Interviewer: The target is a bacterial DUF4440 domain-containing protein: MLKQIFLPIFLLLFLACEPQNLPPDPAKLKQEIFDAEAAFAEMAAEKGIAEAFYTFAAEDAVIKRENDTLIMGRVAIRQYYSAPFYQSAKVEWKPDFIKVSTHGDLAYTYGKFTWSSQDSTGKVNKIKGVFHTVWQRQADGNWKYVWD

The starting design is a 73-residue minibinder: DDYDEYTDEERQIIRRMLMKALDRVSNGLPVKVKVPLGGKEYDLYADENTDEKTKEKVKSMLISLILMLIPNR

In silico complex, binder last:
């Protein structure tokens, strides 16, 4: 008389909680982007807009300009800004809005820019507009724009 | 002050033309530009016989006109 003992297979459901990644401090992340925009604007003022747009560009950055033109890559972006106008007029800006991803790896800004120049009578002429910029944290931890 | 008689494509063409003219006069080359913008007609001329004060006024005016057409930083 052999009684087969039926062993119940206990399926152990491991409730694997994904590791909780505590989000970086949102205020600190916003300050990082504010500082990146400020450094970008400062370089434009001190070294010219071509050098600023080159230095702060990701390698594969894209800018959209008039007539839906896409200028692709940081070298082409610098060449776009090589025209003499960009050496003769001044530009300044600040972000009005900053949002950073929860993981702190992507951000976007918008704000106002002002172009100015002094004419032959000594009058300062100004034009205002809006920028919208996407920033991506690079492997080295620095922020570069990927879209403008 | 706002000038909006032109389409975006026309504004780009005019802006590119004015930037080329600025580059030419900056290199001592002749320029002749006639453009209606902002309710005024601008008639800008310089050649190798034009004095330096007049050339600087032409450059300054070209910069001011380009400024009116800049859509981005």
């Amino acid at each position: 008389m052999l009684k087969q003992i039926f062993l119940p297979i206990f399926l152990l459901l491991f409730l694997a909680c994904e590791p909780q990644n505590l989000p970086p401090d949102p205020a600190k992340l916003k300050q990082e982007i504010f500082d990146a925009e400020a450094a970008f604007a400062e370089m434009a003022a001190e070294k010219g807009i071509a050098e600023a747009f080159y230095t702060f560009a990701a390698e594969d950055a894209v800018i959209k300009r008039e007539n839906d033109t896409l200028i692709m890559g940081r070298v082409a972006i610098r060449q776009y800004y090589s025209a003499p106008f960009y050496q003769s007029a001044k530009v300044e800006w600040k972000p009005d809005f900053i949002k950073v991803s929860t993981h702190g790896d992507l951000a976007y800004t918008y704000g106002k820019f002002t172009w100015s120049s002094q004419d032959s009578t000594g009058k300062v002429n100004k034009i205002k507009g809006v920028f919208h910029t996407v920033w991506q944290r690079q492997a080295d931890g620095n922020w570069k724009y990927v879209w403008d | 002050d706002d000038y909006d008689e032109y389409t975006d494509e026309e504004r780009q063409i005019i802006r590119r033309m004015l930037m080329k003219a600025l580059d030419r006069v900056s290199n001592g080359l002749p320029v002749k530009v006639k453009v209606p913008l902002g309710g005024k007609e601008y008639d800008l001329y310089a050649d190798e016989n034009t004095d330096e004060k007049t050339k600087e006024k032409v450059k300054s005016m070209l910069i001011s006109l380009i400024l009116m057409l800049i859509p981005n930083r």

Where do they meet?

Designer: Two binder helices and the C-terminal tail meet a site rich in aromatic residues. The first helix runs past target Glu66, Pro84, Phe85 and Tyr86, and the second reaches target Phe85, Trp115 and Ile127. The tail ends among more target rings, beside the target's Glu37 and Asp148. Every structure and outcome here comes from computation rather than laboratory measurement.

Interviewer: Call the best design so far the template. What does Asp23Glu, in the first helix, do?

Designer: This candidate is predicted to bind more tightly and becomes the template. Both side chains touch target Pro84, and glutamate's extra methylene may offer that ring more nonpolar surface. Elsewhere, binder Gln12 replaces binder Glu9 against target Asn67, and binder Pro71 leaves target Glu66.

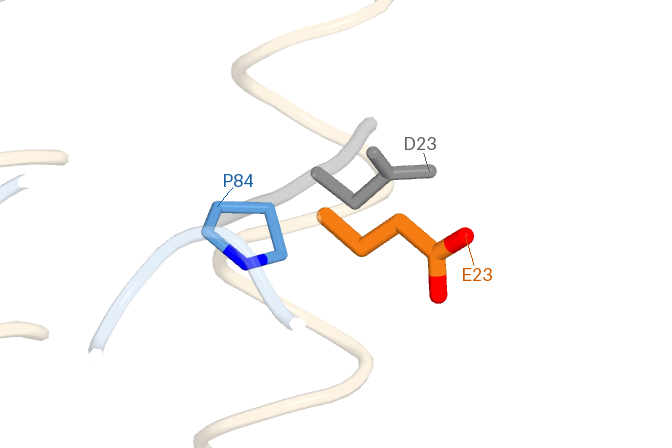
Asp23Glu beside target Pro84, with the old side chain gray, the new one orange and the target blue. In every panel, a dashed line is a polar contact in that particular model; the text follows the consensus of the predictions, so the two can differ.

Interviewer: What about Ile66Lys, in the second helix?

Designer: Predicted binding is far weaker, so the template stays. Isoleucine rests against target Phe85, whereas the lysine candidate cannot be placed reliably. A charged group is probably a poor substitute for a branched hydrocarbon beside that ring.

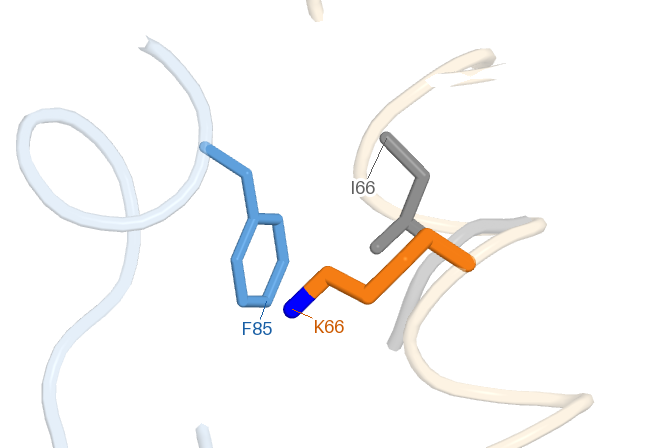
Ile66Lys laid onto the earlier pose, with target Phe85.

Interviewer: And its neighbour, Leu67Ala?

Designer: It is predicted to bind more weakly and is dropped. Leucine spans target Phe85, Trp115, Ser116, Asn125, Lys126 and Ile127, while alanine reaches only Phe85. New contacts appear, including binder Met68 against target Ile127 and a hydrogen bond from binder Ser64 to target Ser117, but they apparently cannot replace the missing bulk.

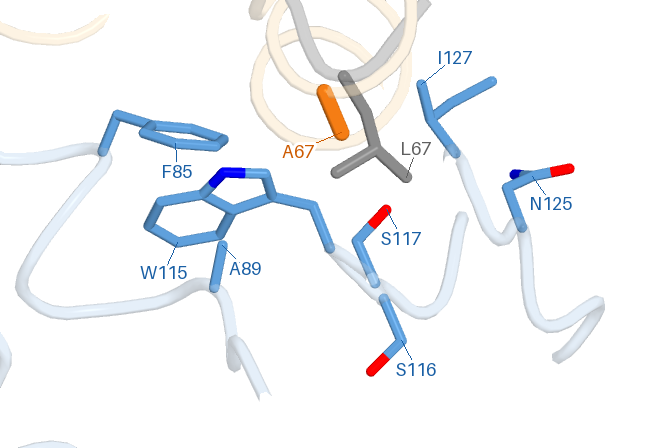
Leu67Ala among target Phe85, Trp115, Asn125 and Ile127.

Interviewer: How do Gln12Phe and Ile66Pro fare, one in each helix?

Designer: The pair is predicted to bind far more weakly and is discarded. In the template, binder Gln12 meets target Glu66 and Asn67, and binder Ile66 meets target Phe85. The candidate has no dependable bound arrangement. Proline may disrupt the second helix, although the two swaps cannot be judged separately.

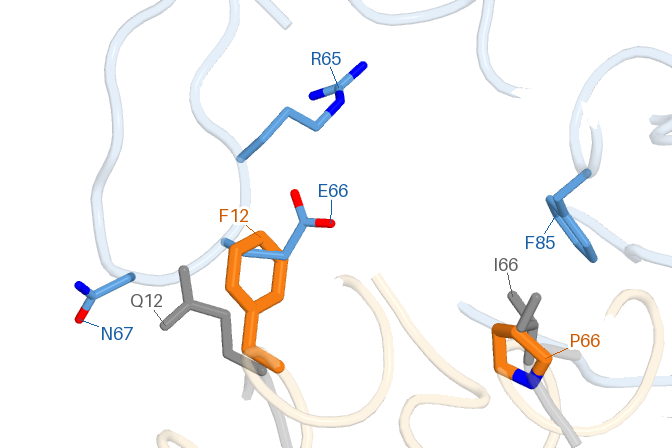
Gln12Phe and Ile66Pro laid onto the earlier pose, with target Glu66, Asn67 and Phe85.

Interviewer: What about Arg15His in the first helix with Ile70Phe in the tail?

Designer: Weaker binding is predicted, and neither is kept. Histidine touches target Glu66 and Asn67 but lacks arginine's salt bridge to Glu66. Phenylalanine also lies against target Glu66, giving up isoleucine's contacts with target Phe85 and Trp115. The whole binder shifts, so the cause is hard to assign.

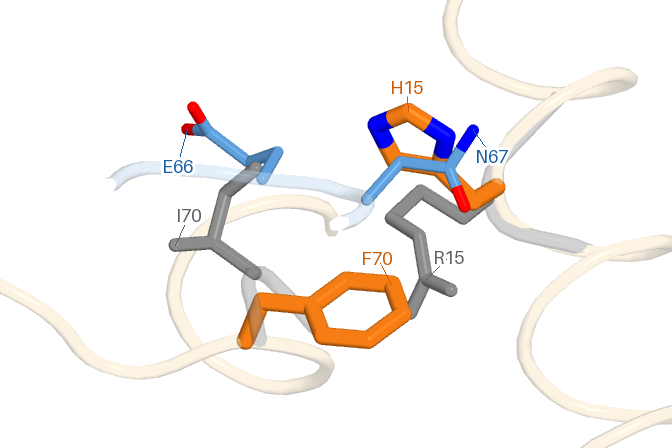
Arg15His and Ile70Phe near target Glu66 and Asn67, with the old binder laid onto the new pose.

Interviewer: What does Glu23Leu do?

Designer: Predicted binding is about the same, so glutamate stays. Leucine keeps the contact with target Pro84. That suggests the charge is dispensable here, and that glutamate and leucine both supply hydrocarbon surface that aspartate is short of.

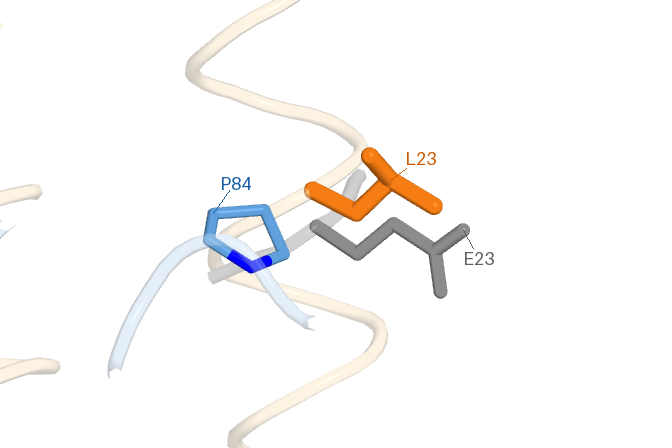
Glu23Leu beside target Pro84.

Interviewer: And Ile70Gln, in the tail?

Designer: This one is predicted to bind more tightly and is carried forward. Glutamine touches target Phe85 and Trp115, as isoleucine does, while binder Arg15 gains a hydrogen bond to target Tyr86. The benefit may be indirect, with an unbranched polar side chain letting nearby groups settle differently.

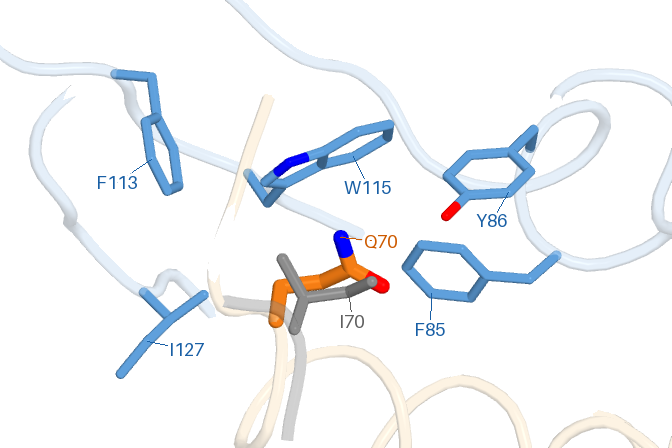
Ile70Gln among target Phe85, Tyr86 and Trp115.

Interviewer: How does Arg15Lys compare?

Designer: The candidate is predicted to bind more weakly, so arginine remains. Lysine preserves the salt bridge to target Glu66 but loses the hydrogen bond to target Tyr86. Arginine's broad guanidinium group can serve both partners, which may explain why positive charge alone falls short.

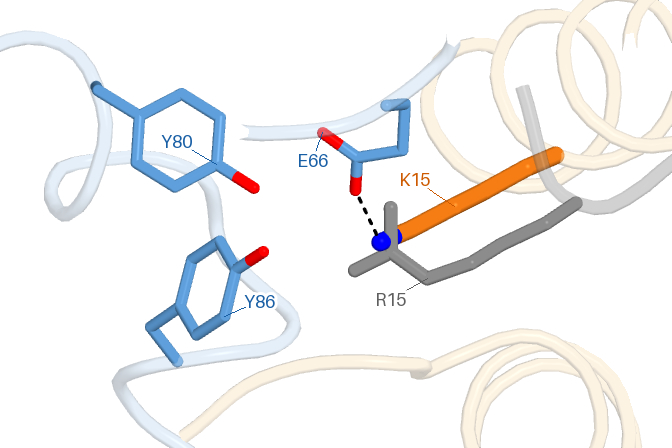
Arg15Lys with target Glu66, Tyr80 and Tyr86.

Interviewer: And the same swap one residue along, Arg16Lys?

Designer: Predicted binding is essentially unchanged, and the template stands. Binder Arg16 leans on target Glu66, whereas lysine finds no lasting partner. That contact seems to contribute little, unlike the polar bonds of binder Arg15.

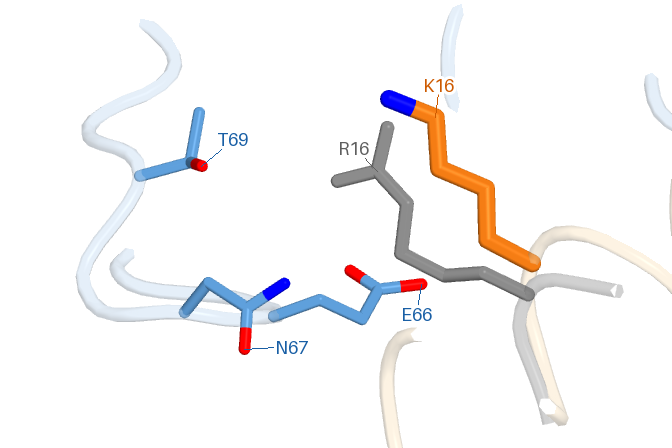
Arg16Lys near target Glu66, Asn67 and Thr69.

Interviewer: What happens with Gln12Met?

Designer: It is expected to bind about as tightly as the template and is not adopted. Glutamine touches target Glu66, and methionine reaches target Asn67 as well. A hydrophobic side chain may have little to gain from these polar loop residues.

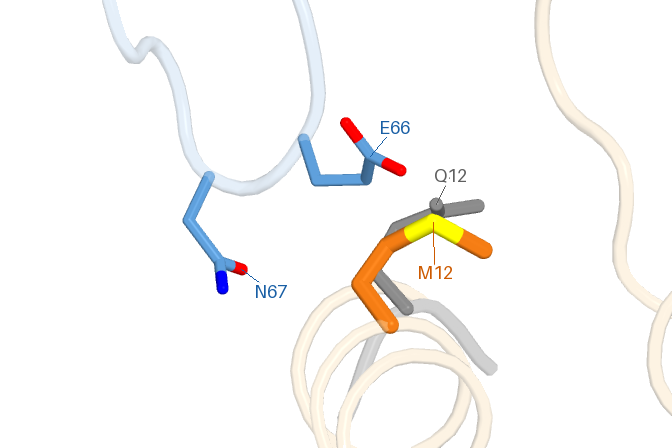
Gln12Met beside target Glu66 and Asn67.

Interviewer: And Arg73Gln, at the tip of the tail?

Designer: It is predicted to bind far more weakly, so arginine stays. Arginine forms salt bridges with target Glu37 and Asp148, lies among target Phe40, Phe53, Trp93, Phe113 and Phe131, and makes hydrogen bonds to target Tyr81 and Thr133. With glutamine, the binder's placement becomes uncertain. Acids and aromatic rings both attract a cation, so a shorter, neutral side chain probably removes an anchor.

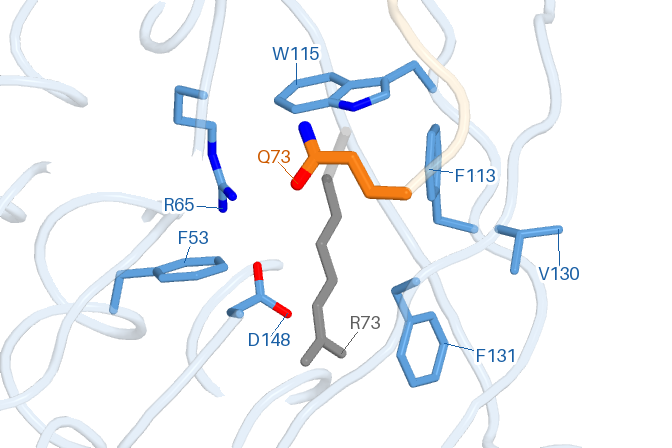
Arg73Gln laid onto the earlier pose, with target Phe53, Phe113, Phe131 and Asp148.

Interviewer: What about Asp8Pro, early in the first helix, with Pro71Gly in the tail?

Designer: Together they are predicted to bind more tightly, and both enter the template. Binder Asp8 has no stable target contact, and its replacement only grazes target Asn67. Either residue at binder position 71 just brushes target Phe113. Binder Gln12, however, gains hydrogen bonds to target Asn67 and the backbone of target Glu66. Proline might steady the helix start and glycine might relax the tail, but neither can be credited alone.

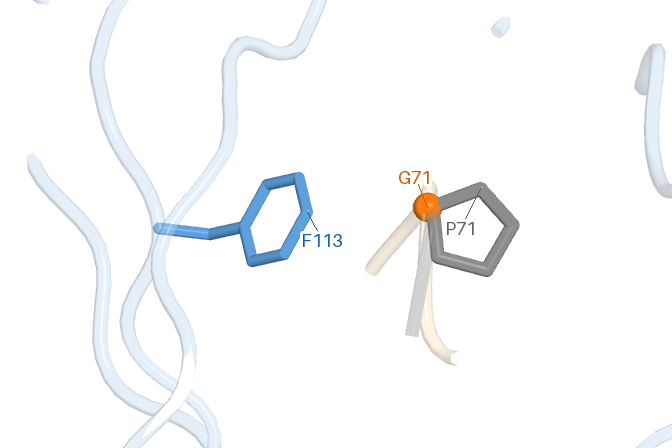
Pro71Gly beside target Phe113.

Interviewer: What do Glu23Asp and Gln70Ile do together?

Designer: Restoring these starting residues weakens predicted binding, so the template holds. Aspartate still meets target Pro84, and isoleucine still meets target Phe85 and Trp115, but binder Leu67 loses target Ser116, Lys126 and Ile127. This agrees with the earlier single swaps and suggests the pair affects how the second helix sits.

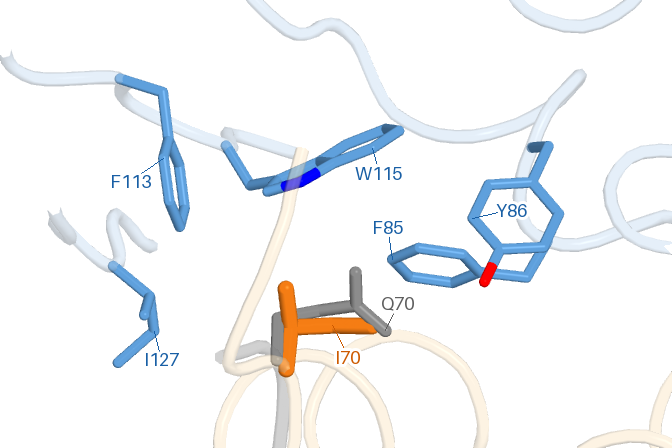
Gln70Ile among target Phe85, Trp115 and Ile127.

Interviewer: How about Arg15Lys with Leu67Phe?

Designer: The candidate is predicted to bind far more weakly and is set aside. Lysine again keeps the bridge to target Glu66 and loses the bond to target Tyr86. Phenylalanine retains leucine's partners and adds target Ala89 and Ser117, yet binder Gln70 comes away from target Phe85. Lysine alone costs less in an earlier template, so the ring may add to the loss by crowding the site.

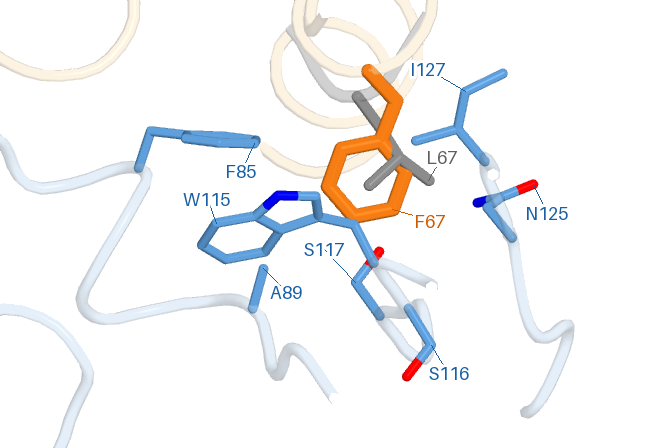
Leu67Phe among target Phe85, Ala89, Trp115, Ser117 and Ile127.

Interviewer: And two tail swaps, Gln70Met and Asn72Gly?

Designer: Much weaker binding is predicted, and neither goes forward. Methionine keeps glutamine's contacts with target Phe85 and Trp115. Glycine preserves the backbone hydrogen bond to target Trp115 but lacks asparagine's contact with target Arg65. Binder Leu67 also loses target Ser116 and Lys126, and binder Arg73 loses target Phe40. Consecutive glycines may leave the tail too flexible, though methionine could share the blame.

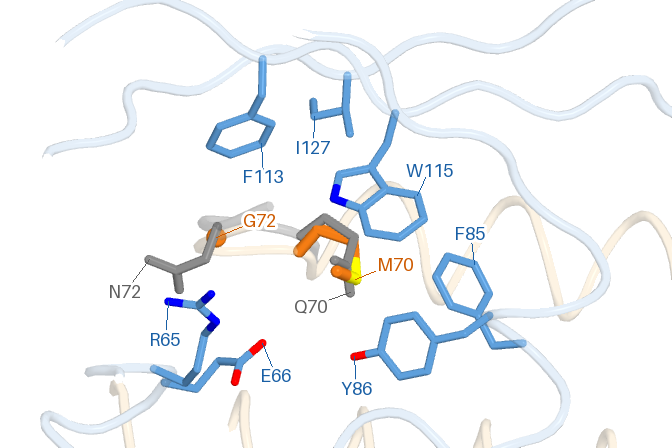
Gln70Met and Asn72Gly with target Arg65, Phe85 and Trp115.

Interviewer: What does Pro36Asp do, in the binder's first strand?

Designer: Predicted binding is much the same, and proline stays. Neither residue makes lasting contact with the target, which probably explains why the added charge matters so little.

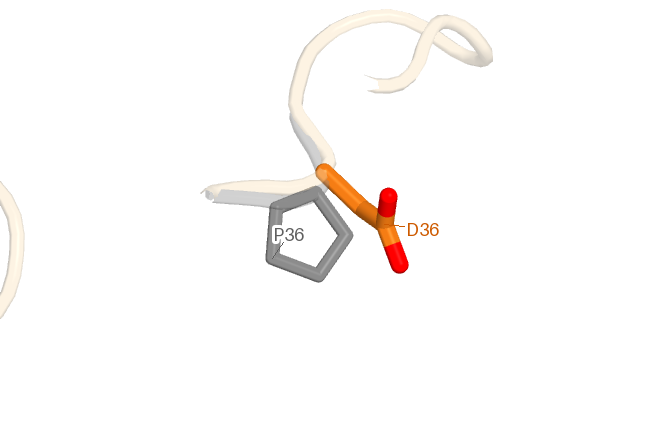
Pro36Asp, with no target residue close enough to draw.

Interviewer: What about Gln12Ala with Asn72Asp?

Designer: This candidate is predicted to bind more tightly and becomes the template. Alanine still touches target Glu66 but gives up glutamine's hydrogen bonds to target Glu66, Asn67 and Thr69, so those appear dispensable. Aspartate, like asparagine, lies against target Arg65 and bonds to target Trp115 through its backbone. Its negative charge may suit that arginine, but no salt bridge appears, and neither swap is isolated.

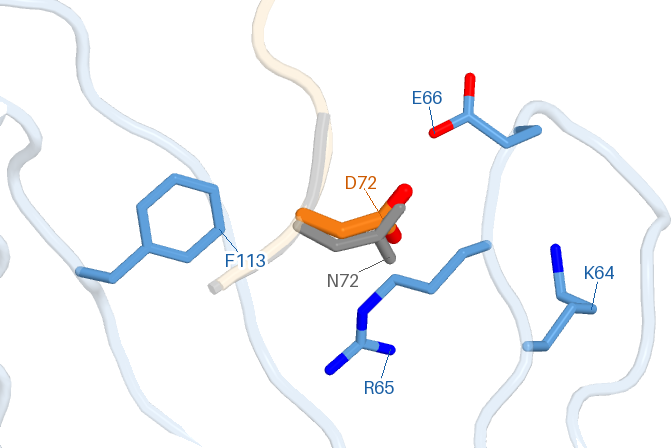
Asn72Asp near target Lys64, Arg65, Glu66 and Phe113.

Interviewer: And Asn49Lys, in a loop, with Ser64Asn in the second helix?

Designer: Expected binding stays about level, so neither is adopted. Binder position 49 has no persistent target partner either way. Serine only skims target Asp119 and Asn125, while asparagine forms a hydrogen bond to the latter, perhaps merely replacing one with water.

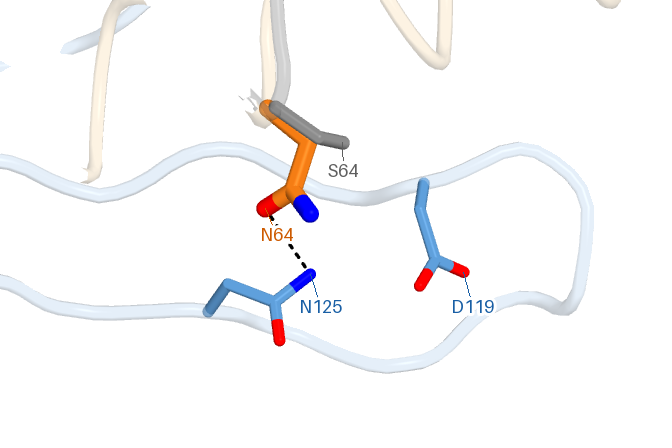
Ser64Asn beside target Asp119 and Asn125.

Interviewer: How does Met19Arg fare, in the first helix?

Designer: It is predicted to bind more weakly, and methionine remains. Methionine rests on target Phe85 and Tyr86, whereas arginine touches target Tyr80 and forms a salt bridge with target Glu66. That bridge apparently cannot repay the lost hydrophobic packing.

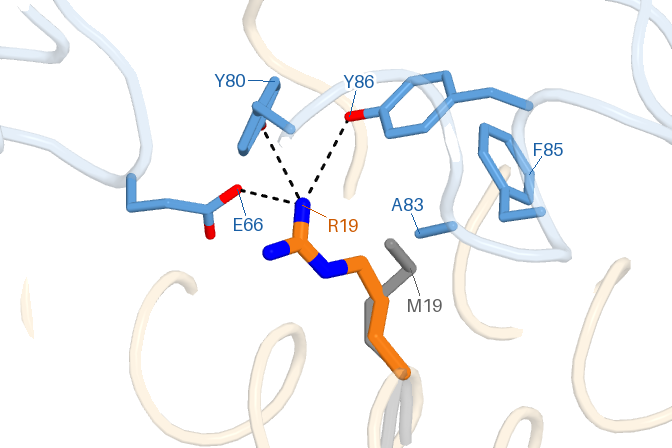
Met19Arg among target Glu66, Tyr80, Phe85 and Tyr86.

Interviewer: Which design comes out best?

Designer: The one carrying Asp8Pro, Gln12Ala, Asp23Glu, Ile70Gln, Pro71Gly and Asn72Asp. It is predicted to bind far more tightly than the start, with a confidently modelled interface: DDYDEYTPEERAIIRRMLMKALERVSNGLPVKVKVPLGGKEYDLYADENTDEKTKEKVKSMLISLILMLQGDR

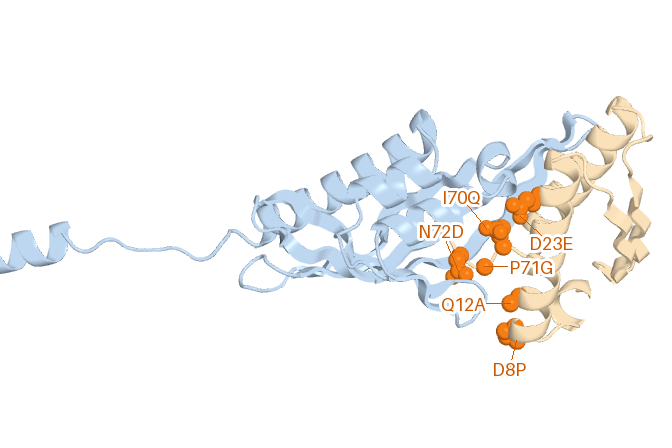
The final complex, with the target pale blue, the binder pale orange and side chains that differ from the start as orange spheres.

Interviewer: So what does this target want from a binder?

Designer: The predictions favor two binder arginines: Arg73 in the aromatic pocket beside target Glu37 and Asp148, and Arg15 linking target Glu66 and Tyr86. Around target Phe85 they favor hydrophobic side chains, namely binder Met19, Ile66 and a medium-sized Leu67. Binder position 23 does better with glutamate or leucine than with aspartate. In the tail they favor Gln70, along with Gly71 and Asp72, though those two are supported only by paired swaps.

They argue against positive charge at binder positions 19 and 66, shrinking Leu67 and replacing either key arginine. Paired swaps also caution against proline at binder position 66, phenylalanine at 67 or 70, and a second glycine in the tail.